# Designing a minibinder for an Actinomycetes endonuclease

The surface this binder covers on its target, an Actinomycetes endonuclease, is mostly helical, with hydrophobic side chains bordered by polar and charged ones. Two helices of the 94-residue binder lie against it. All structures and outcomes here come from a structural model, so the effects are likely but have not been measured.

Target sequence: MAEAASNGRVRVTGPNRQLPEKTITIKWEPGMPKVEFRRKAEALKRLGEEGKLYKATNPVARDRKVTKSYRQHIIDRIWELYHERNPEFANKLIKRVTEKMDPDHVWELQLGGPDNWDNLRFLDRKTNRTIGMYQIWPQIKNLPDGTPIRIEVIGPPD

Starting binder: MLTEEEFKDKGQDQDILNLLRSFLEEEFEENVEKIKEEYGDDEEKQLKAIEKLREFFKKKFEDIKDKDDEDIKKIFKIINKKFDKVIKELKENQ

Co-folded model of the target and the binder:
């Protein structure tokens, strides 16, 4: 059984069902692209309903090769699909992807998610930072490792 | 009104479709806002500019439309419904 220790934490490998479940909130804010927010937030809500989310001890370390290869793959596919018939459109989309978006772990690493392509989708950079750093982390940072997590989603409006 | 239920999760192909949809919806909102700011209370000029924007989007979809791709067709329908709503609102204000 994994035990949490404040100065030498034992890595948990899943939710500890003996801990009380914590429901946290993810909220849409003006400026977040609605399509991207819904995709991210509803996926997290479903993972919570499936019992998969928990406070990770030391999230799986981000391997920059995984995210870098995913980024390049998506950029290459956009170019391949659209450059011949509408190069101006292809360039605009690639520009947004490269300048304003990042590959995002849909199942957050801090909630136990894996670091692989299946768990990556592009997300607006500011939206990603807000959800991960300013919404999820503050609500879980002081919870015992392994705490099961549920997600409630607020917004966006229609 | 748009939900992820209209798009099935198909991995990287769905990520590209979501990127396309998100990009087009944001471009729509930005351009409609600019048209409203530029023409202010002149709803006739706004309507003309919105109709021109609709034709521009229509050409975009024709250029990126994969033959028989139902997911691309759904994105096109969603954008067209947004245009219908804006046009209807402008005509009702006249």
């Amino acid at each position: 059984m994994a035990e949490a220790a404040s100065n030498g934490r034992v890595r948990v490998t899943g939710p500890n069902r003996q801990l009380p479940e914590k429901t946290i909130t993810i909220k849409w804010e003006p400026g977040m692209p609605k399509v991207e927010f819904r995709r991210k937030a509803e996926a997290l809500k479903r993972l919570g309903e499936e019992g998969k989310l928990y406070k990770a001890t030391n999230p799986v370390a981000r391997d920059r090769k995984v995210t870098k290869s995913y980024r390049q793959h998506i950029i290459d596919r956009i170019w391949e699909l659209y450059h011949e018939r509408n190069p101006e459109f292809a360039n605009k989309l690639i520009k947004r992807v490269t300048e304003k978006m990042d590959p995002d772990h849909v199942w957050e690493l801090q909630l136990g998610g894996p670091d692989n392509w299946d768990n990556l989708r592009f997300l607006d950079r500011k939206t990603n930072r807000t959800i991960g750093m300013y919404q999820i982390w503050p609500q879980i940072k002081n919870l015992p490792d392994g705490t099961p997590i549920r997600i409630e989603v607020i917004g966006p409006p229609d | 009104m748009l939900t992820e239920e209209e798009f099935k999760d198909k991995g990287q192909d769905q990520d590209i479709l979501n990127l396309l949809r998100s990009f087009l919806e944001e471009e729509f909102e930005e351009n409609v806002e600019k048209i409203k700011e530029e023409y202010g209370d002149d709803e006739e000029k706004q309507l003309k500019a919105i109709e021109k924007l609709r034709e521009f989007f229509k050409k975009k979809f024709e250029d990126i439309k994969d033959k028989d791709d139902e997911d691309i067709k759904k994105i096109f329908k969603i954008i067209n419904k947004k245009f219908d709503k804006v046009i209807k609102e402008l005509k009702e204000n006249q």

Each variant is compared with the reference, the best design so far. Edited residues belong to the binder, and the residues they contact belong to the target.

## Helix 1 beside the target's Val35

Arg21 rests against Val35. With R21W, does the binder hold the target better or worse than the reference does?

Prediction: Better. Trp21 keeps that contact, and its aromatic ring probably suits a nonpolar partner better than arginine does. The binder's Asp13 and Gln14 also reach Arg77 and Arg121, respectively. R21W enters the reference.

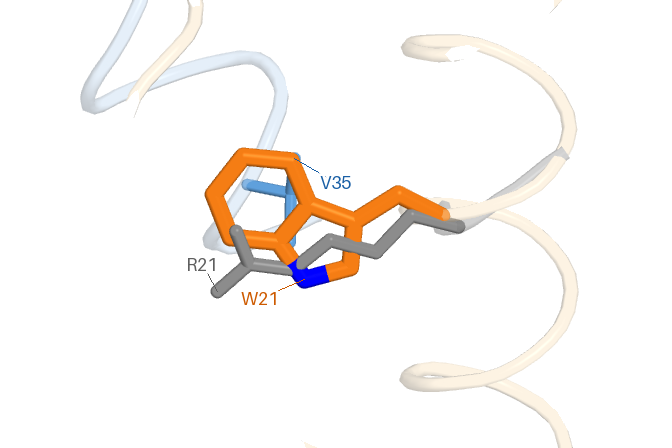
R21W beside Val35, with the old side chain gray, the new one orange and target residues blue. The close-ups each come from a single predicted structure, whose polar contacts are dashed; the text goes by what most predictions agree on, which may be fewer bonds.

Ser22 touches Val35 and hydrogen-bonds to Glu36, while Lys67 has no steady partner. Is S22K/K67L a stronger or weaker binder?

Prediction: Much weaker. Lys22 forms a salt bridge with Glu36 but sits near the positive Arg96, and the binder's Leu19 loses Met101. Leu67 only grazes Tyr82. Crowding and repulsion at position 22 are plausible causes, though neither edit is tested alone.

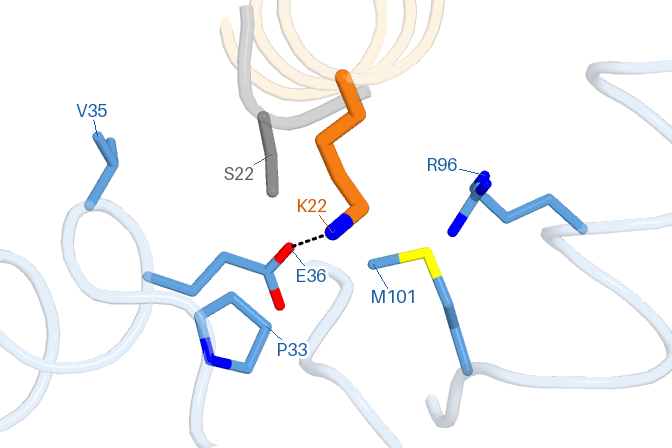
S22K with the target's Val35, Glu36 and Arg96.

Glu25 lies against Val35, and Glu26 touches Pro33 and hydrogen-bonds to the backbone of Lys34. Should E25Q/E26K leave binding intact or change it?

Prediction: Change it, much for the worse. Gln25 keeps Val35, but Lys26 finds no lasting partner, and the binder's Glu27 loses its salt bridge to Lys92. Together the edits remove two negative charges and add a positive one, which may suit this basic edge of the target poorly.

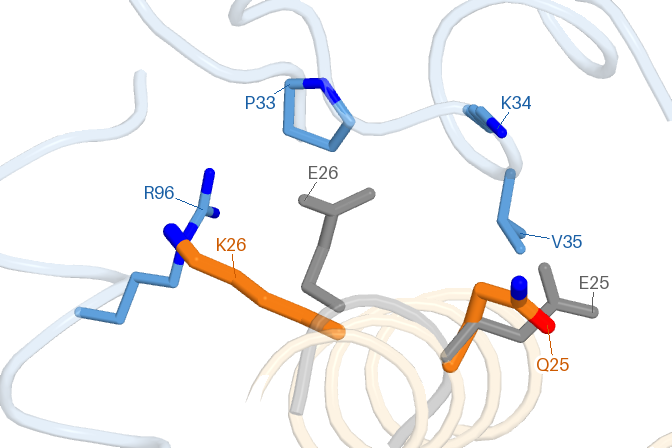
E25Q/E26K near the target's Pro33, Lys34, Val35 and Arg96.

## The target's Phe89 and the length of helix 1

Leu20 leans on Phe89, and Lys60 in helix 2 makes no steady contact. What effect does L20V/K60H have on binding?

Prediction: A favourable one. Val20 touches both Tyr82 and Phe89, His60 brushes Asn86, and the binder's Asp63 gains a hydrogen bond to Asn86, although a few helix 1 contacts lapse. The smaller valine may let the helices settle closer, but the credit cannot be divided. Both edits are carried forward.

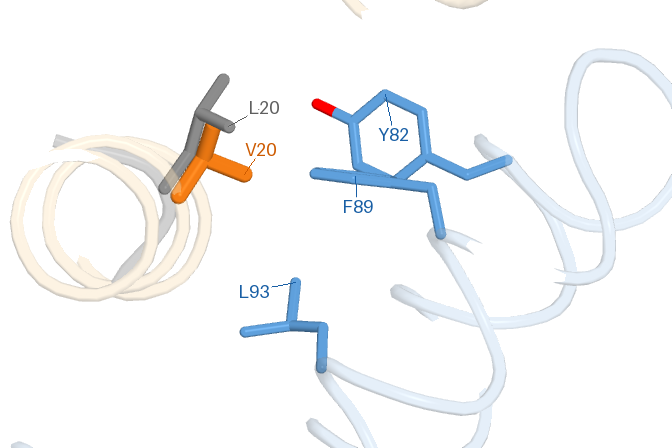
L20V with the target's Tyr82, Phe89 and Leu93.

Glu25 still sits against Val35. Does E25P send binding up, send it down or leave it flat?

Prediction: Sharply down. The binder shifts, Pro25 has no steady contact, and the binder's Trp21 and Ser22 also leave Val35. Proline lacks the backbone NH that a helix needs, so it probably distorts this stretch.

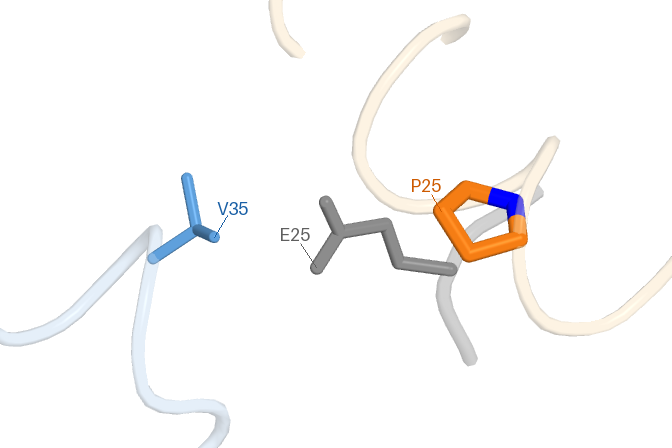
E25P beside the target's Val35.

Gly11 has no steady partner, whereas Leu19 nestles among Val97, Met101 and Phe122. What would you anticipate from G11E/L19F?

Prediction: A large decline. Glu11 lands near the similarly charged Asp118. Phe19 keeps Val97 and Met101 but trades Phe122 for Leu93, and helix 2 loses contacts with Arg85 and Asn86. Charge repulsion, an oversized ring or both could be responsible.

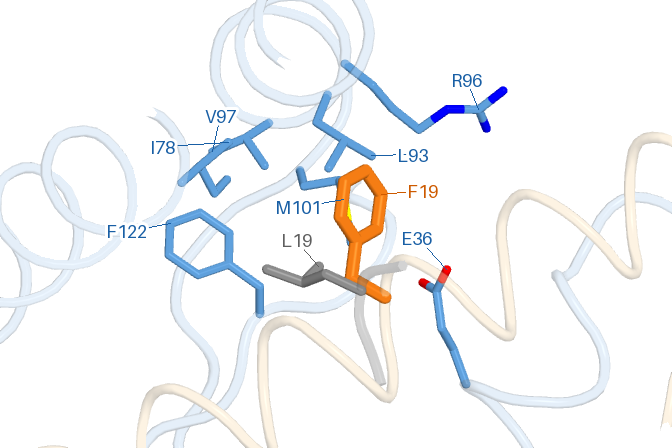
L19F among the target's Leu93, Val97, Met101 and Phe122.

Gln12 makes no steady contact in the current reference. Does the Q12D variant bind the target better or worse?

Prediction: Neither; binding looks about equal. Asp12 hydrogen-bonds to His73, and the binder's Glu4 pairs with Arg121. Such polar contacts may do little more than replace bonds to water. The reference stands.

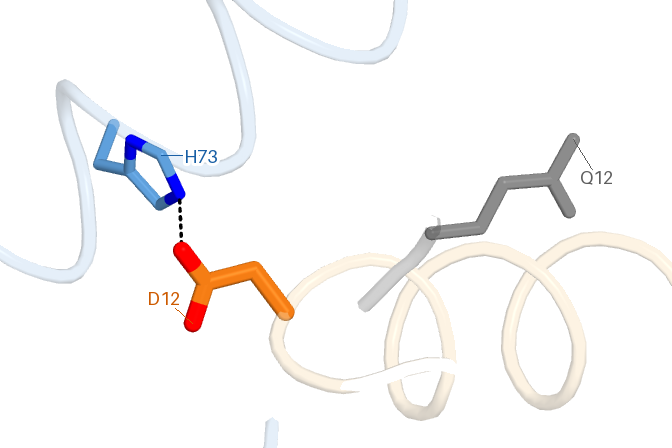
Q12D beside the target's His73, with the old binder laid onto the new pose.

Phe23 lies against Phe89, Lys92 and Leu93, and Glu25 against Val35. Is F23Y/E25W stronger or weaker than the reference?

Prediction: Weaker. Tyr23 loses Lys92, Trp25 simply keeps Val35, and the binder's Asp63 loses its hydrogen bond to Asn86, despite new contacts with the target's Lys34. The added hydroxyl may fit the nonpolar patch poorly, but the tryptophan could equally be the cause.

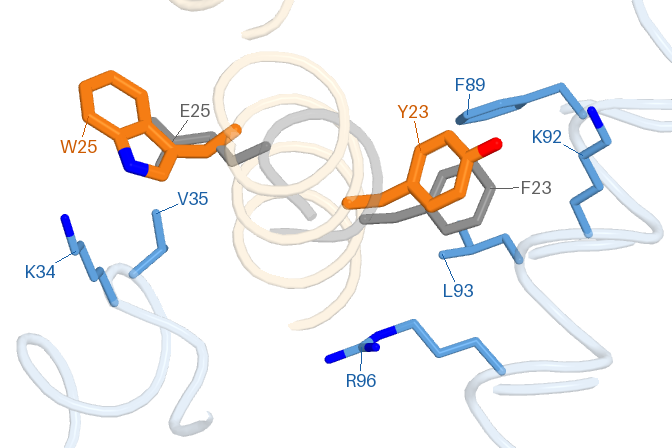
F23Y/E25W with the target's Val35, Phe89, Lys92 and Leu93.

## Helix 2 around the target's Asn86

Asp63 touches and hydrogen-bonds to Asn86. Should D63E leave binding intact or change it?

Prediction: Leave it intact. Glu63 makes the same contacts, and the binder's Lys65 adds a backbone hydrogen bond to Arg85. Either acid seems able to reach Asn86, and the reference keeps Asp63.

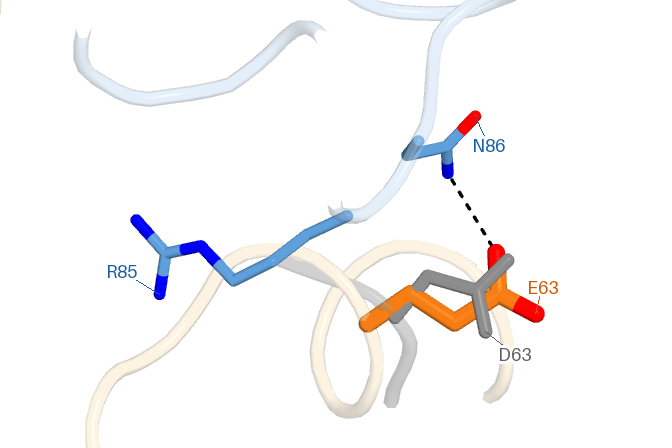
D63E with the target's Arg85 and Asn86.

Ile64 contacts Tyr82 and Phe89 and makes a backbone hydrogen bond to Arg85. How does I64F affect binding?

Prediction: Unfavourably. Phe64 retains both aromatic partners but loses the hydrogen bond. Its larger ring may hold the backbone away from the target.

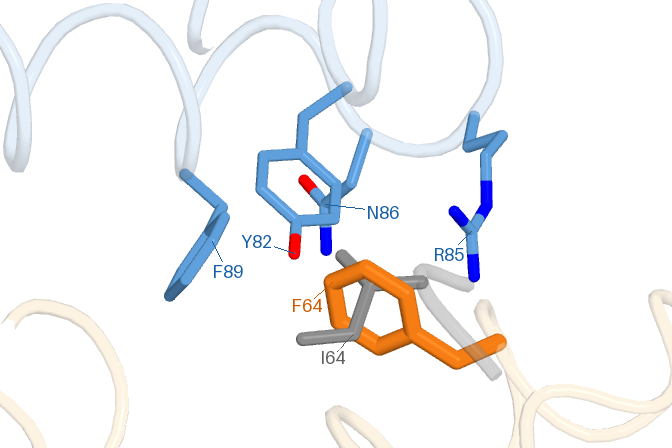
I64F with the target's Tyr82, Arg85 and Phe89.

His60 makes only glancing contact with Asn86. Up, down or flat for binding with H60L?

Prediction: Up. Leu60 reaches Phe89, and the binder's Lys65 gains a backbone hydrogen bond to Arg85. An aliphatic side chain here probably extends the hydrophobic cluster around the target's ring. H60L joins the reference.

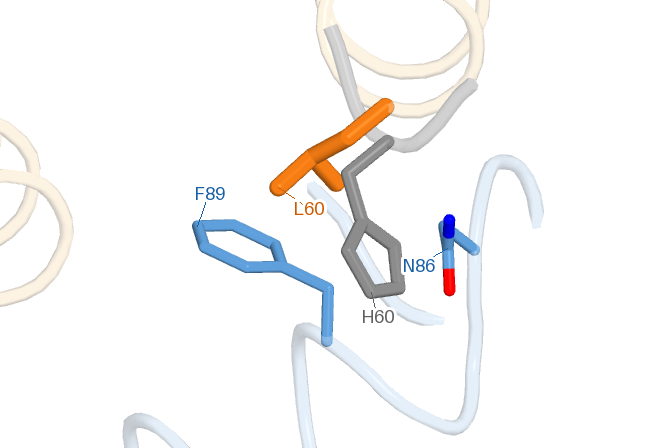
H60L near the target's Asn86 and Phe89.

## The target's Phe122 pocket and the surrounding surface

Asp15 hydrogen-bonds to Tyr70 and the backbone of Phe122, and touches Arg121. What would you expect D15F to do to binding?

Prediction: Essentially nothing. Phe15 gives up those bonds and lies against Arg39, Arg121 and Phe122. The binder's Gln12 takes over bonding to Tyr70, while its Leu19 loses Val97 and Phe122. Gains and losses appear to cancel, and Asp15 stays.

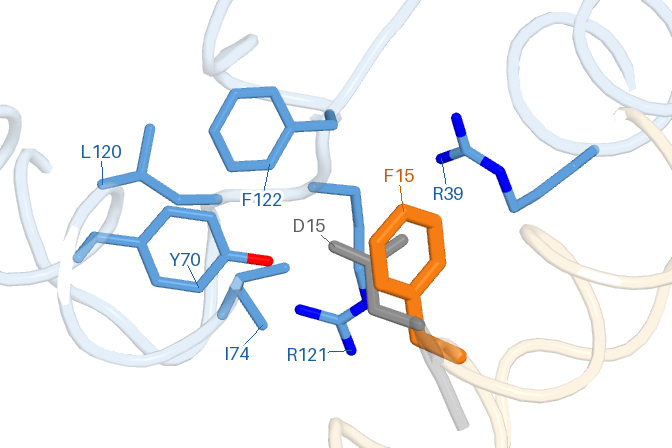
D15F with the target's Arg39, Tyr70, Arg121 and Phe122.

Leu19 occupies the pocket formed by Val97, Met101 and Phe122. Does L19A leave the binder gripping the target better or worse?

Prediction: Far worse. Ala19 touches only Leu93, and the binder's Ser22, Glu25 and Glu26 lose contacts with Val35 or Pro33. A methyl group probably leaves the pocket underfilled. Taken with the earlier phenylalanine variant, this suggests that leucine's size and shape matter.

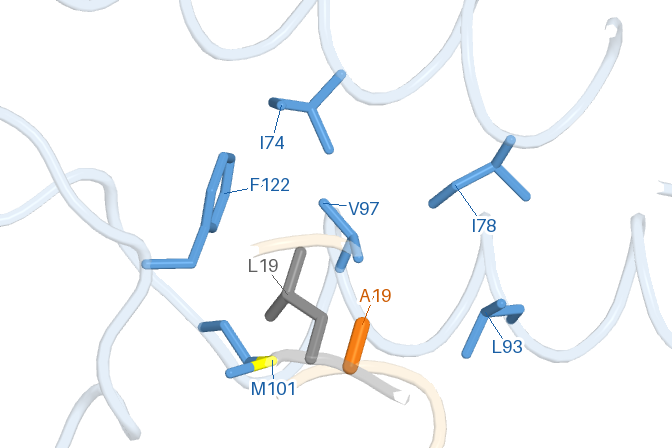
L19A with the target's Leu93, Val97, Met101 and Phe122.

Glu27 forms a salt bridge with Arg96. Is the E27P variant a stronger or weaker binder?

Prediction: Much weaker. Pro27 has no steady partner, and the binder's Asp63 loses its hydrogen bond to Asn86. The missing charge may contribute, as may a kink in helix 1.

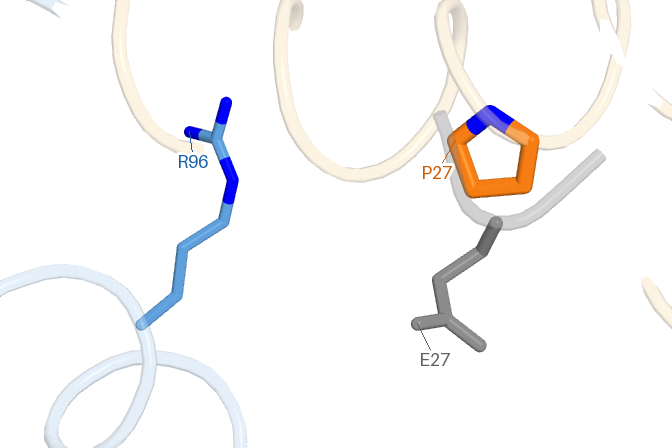
E27P beside the target's Arg96.

Leu60 rests on Phe89. Should L60I preserve binding or alter it?

Prediction: Preserve it. Ile60 also contacts Phe89, although the backbone bond from the binder's Lys65 to Arg85 disappears. Nonpolar bulk seems to count more than branching here. The reference keeps Leu60.

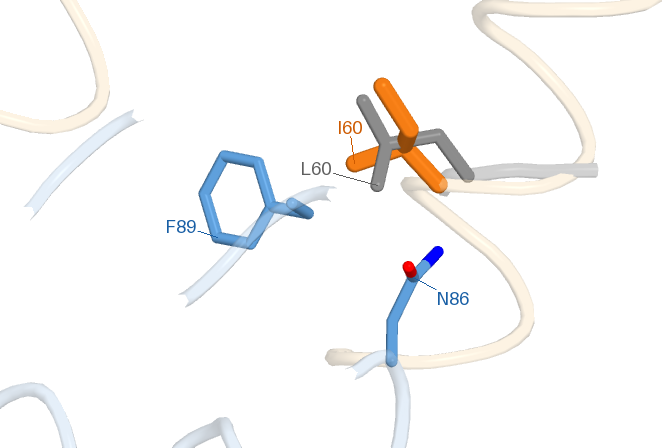
L60I near the target's Asn86 and Phe89.

Glu26 touches Pro33 and Arg96. What is the effect of E26H on binding?

Prediction: Neutral. His26 holds neither contact, while the binder's Ile16 gains Tyr82. Glu26 stays but appears dispensable, so the earlier decline with E25Q/E26K probably reflects more than the loss of its contacts.

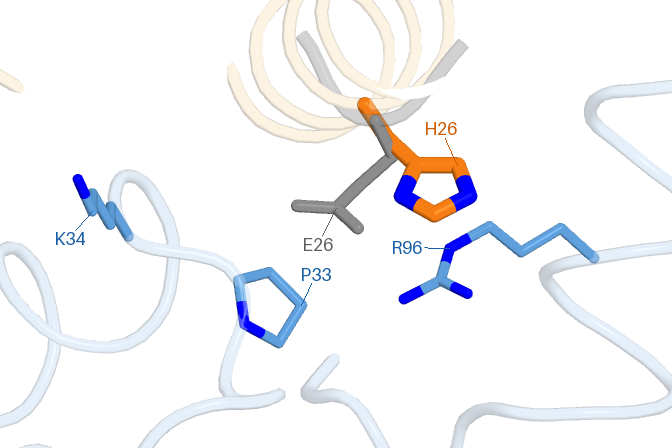
E26H near the target's Pro33, Lys34 and Arg96.

## The whole interface

The best design overall is L20V/R21W/K60L. It is predicted to bind far better than the starting design, with a confidently modelled interface.

Final binder: MLTEEEFKDKGQDQDILNLVWSFLEEEFEENVEKIKEEYGDDEEKQLKAIEKLREFFKKLFEDIKDKDDEDIKKIFKIINKKFDKVIKELKENQ

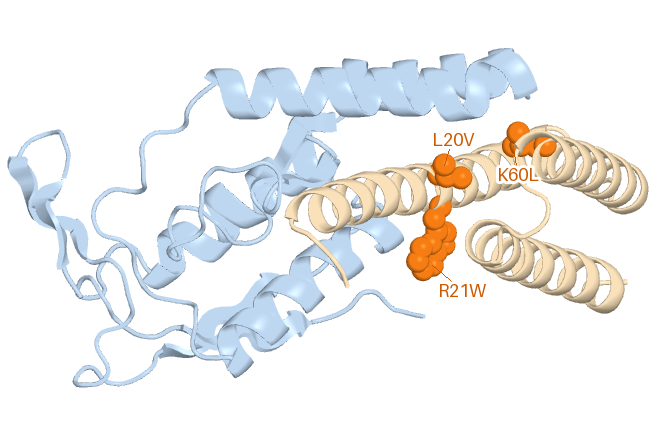
The final complex, with the target pale blue, the binder pale orange and the side chains that differ from the start as orange spheres.

The predictions favor a hydrophobic centre with closely fitted side chains. The binder's Leu19 fills the target's Val97, Met101 and Phe122 pocket, and its Ile16, never edited, covers Ile74 and Ile78. Around the target's Phe89, they favor Val20, Phe23, Ile64 and leucine or isoleucine at 60, though the evidence at 20 and 23 comes from paired edits. Against the target's Val35, they favor Trp21 over arginine.

At the edges, the favored design keeps the small Ser22 beside the target's Glu36, Glu27 beside Arg96, and either acid at 63 beside Asn86. Binder positions 12, 15 and 26 each tolerate a substitution. The predictions argue against proline at 25 or 27, alanine at 19 and phenylalanine at 64. Less certainly, they also disfavor a ring at 19, an acid at 11 near the target's Asp118, and lysine at 22 or 26 near its Arg96.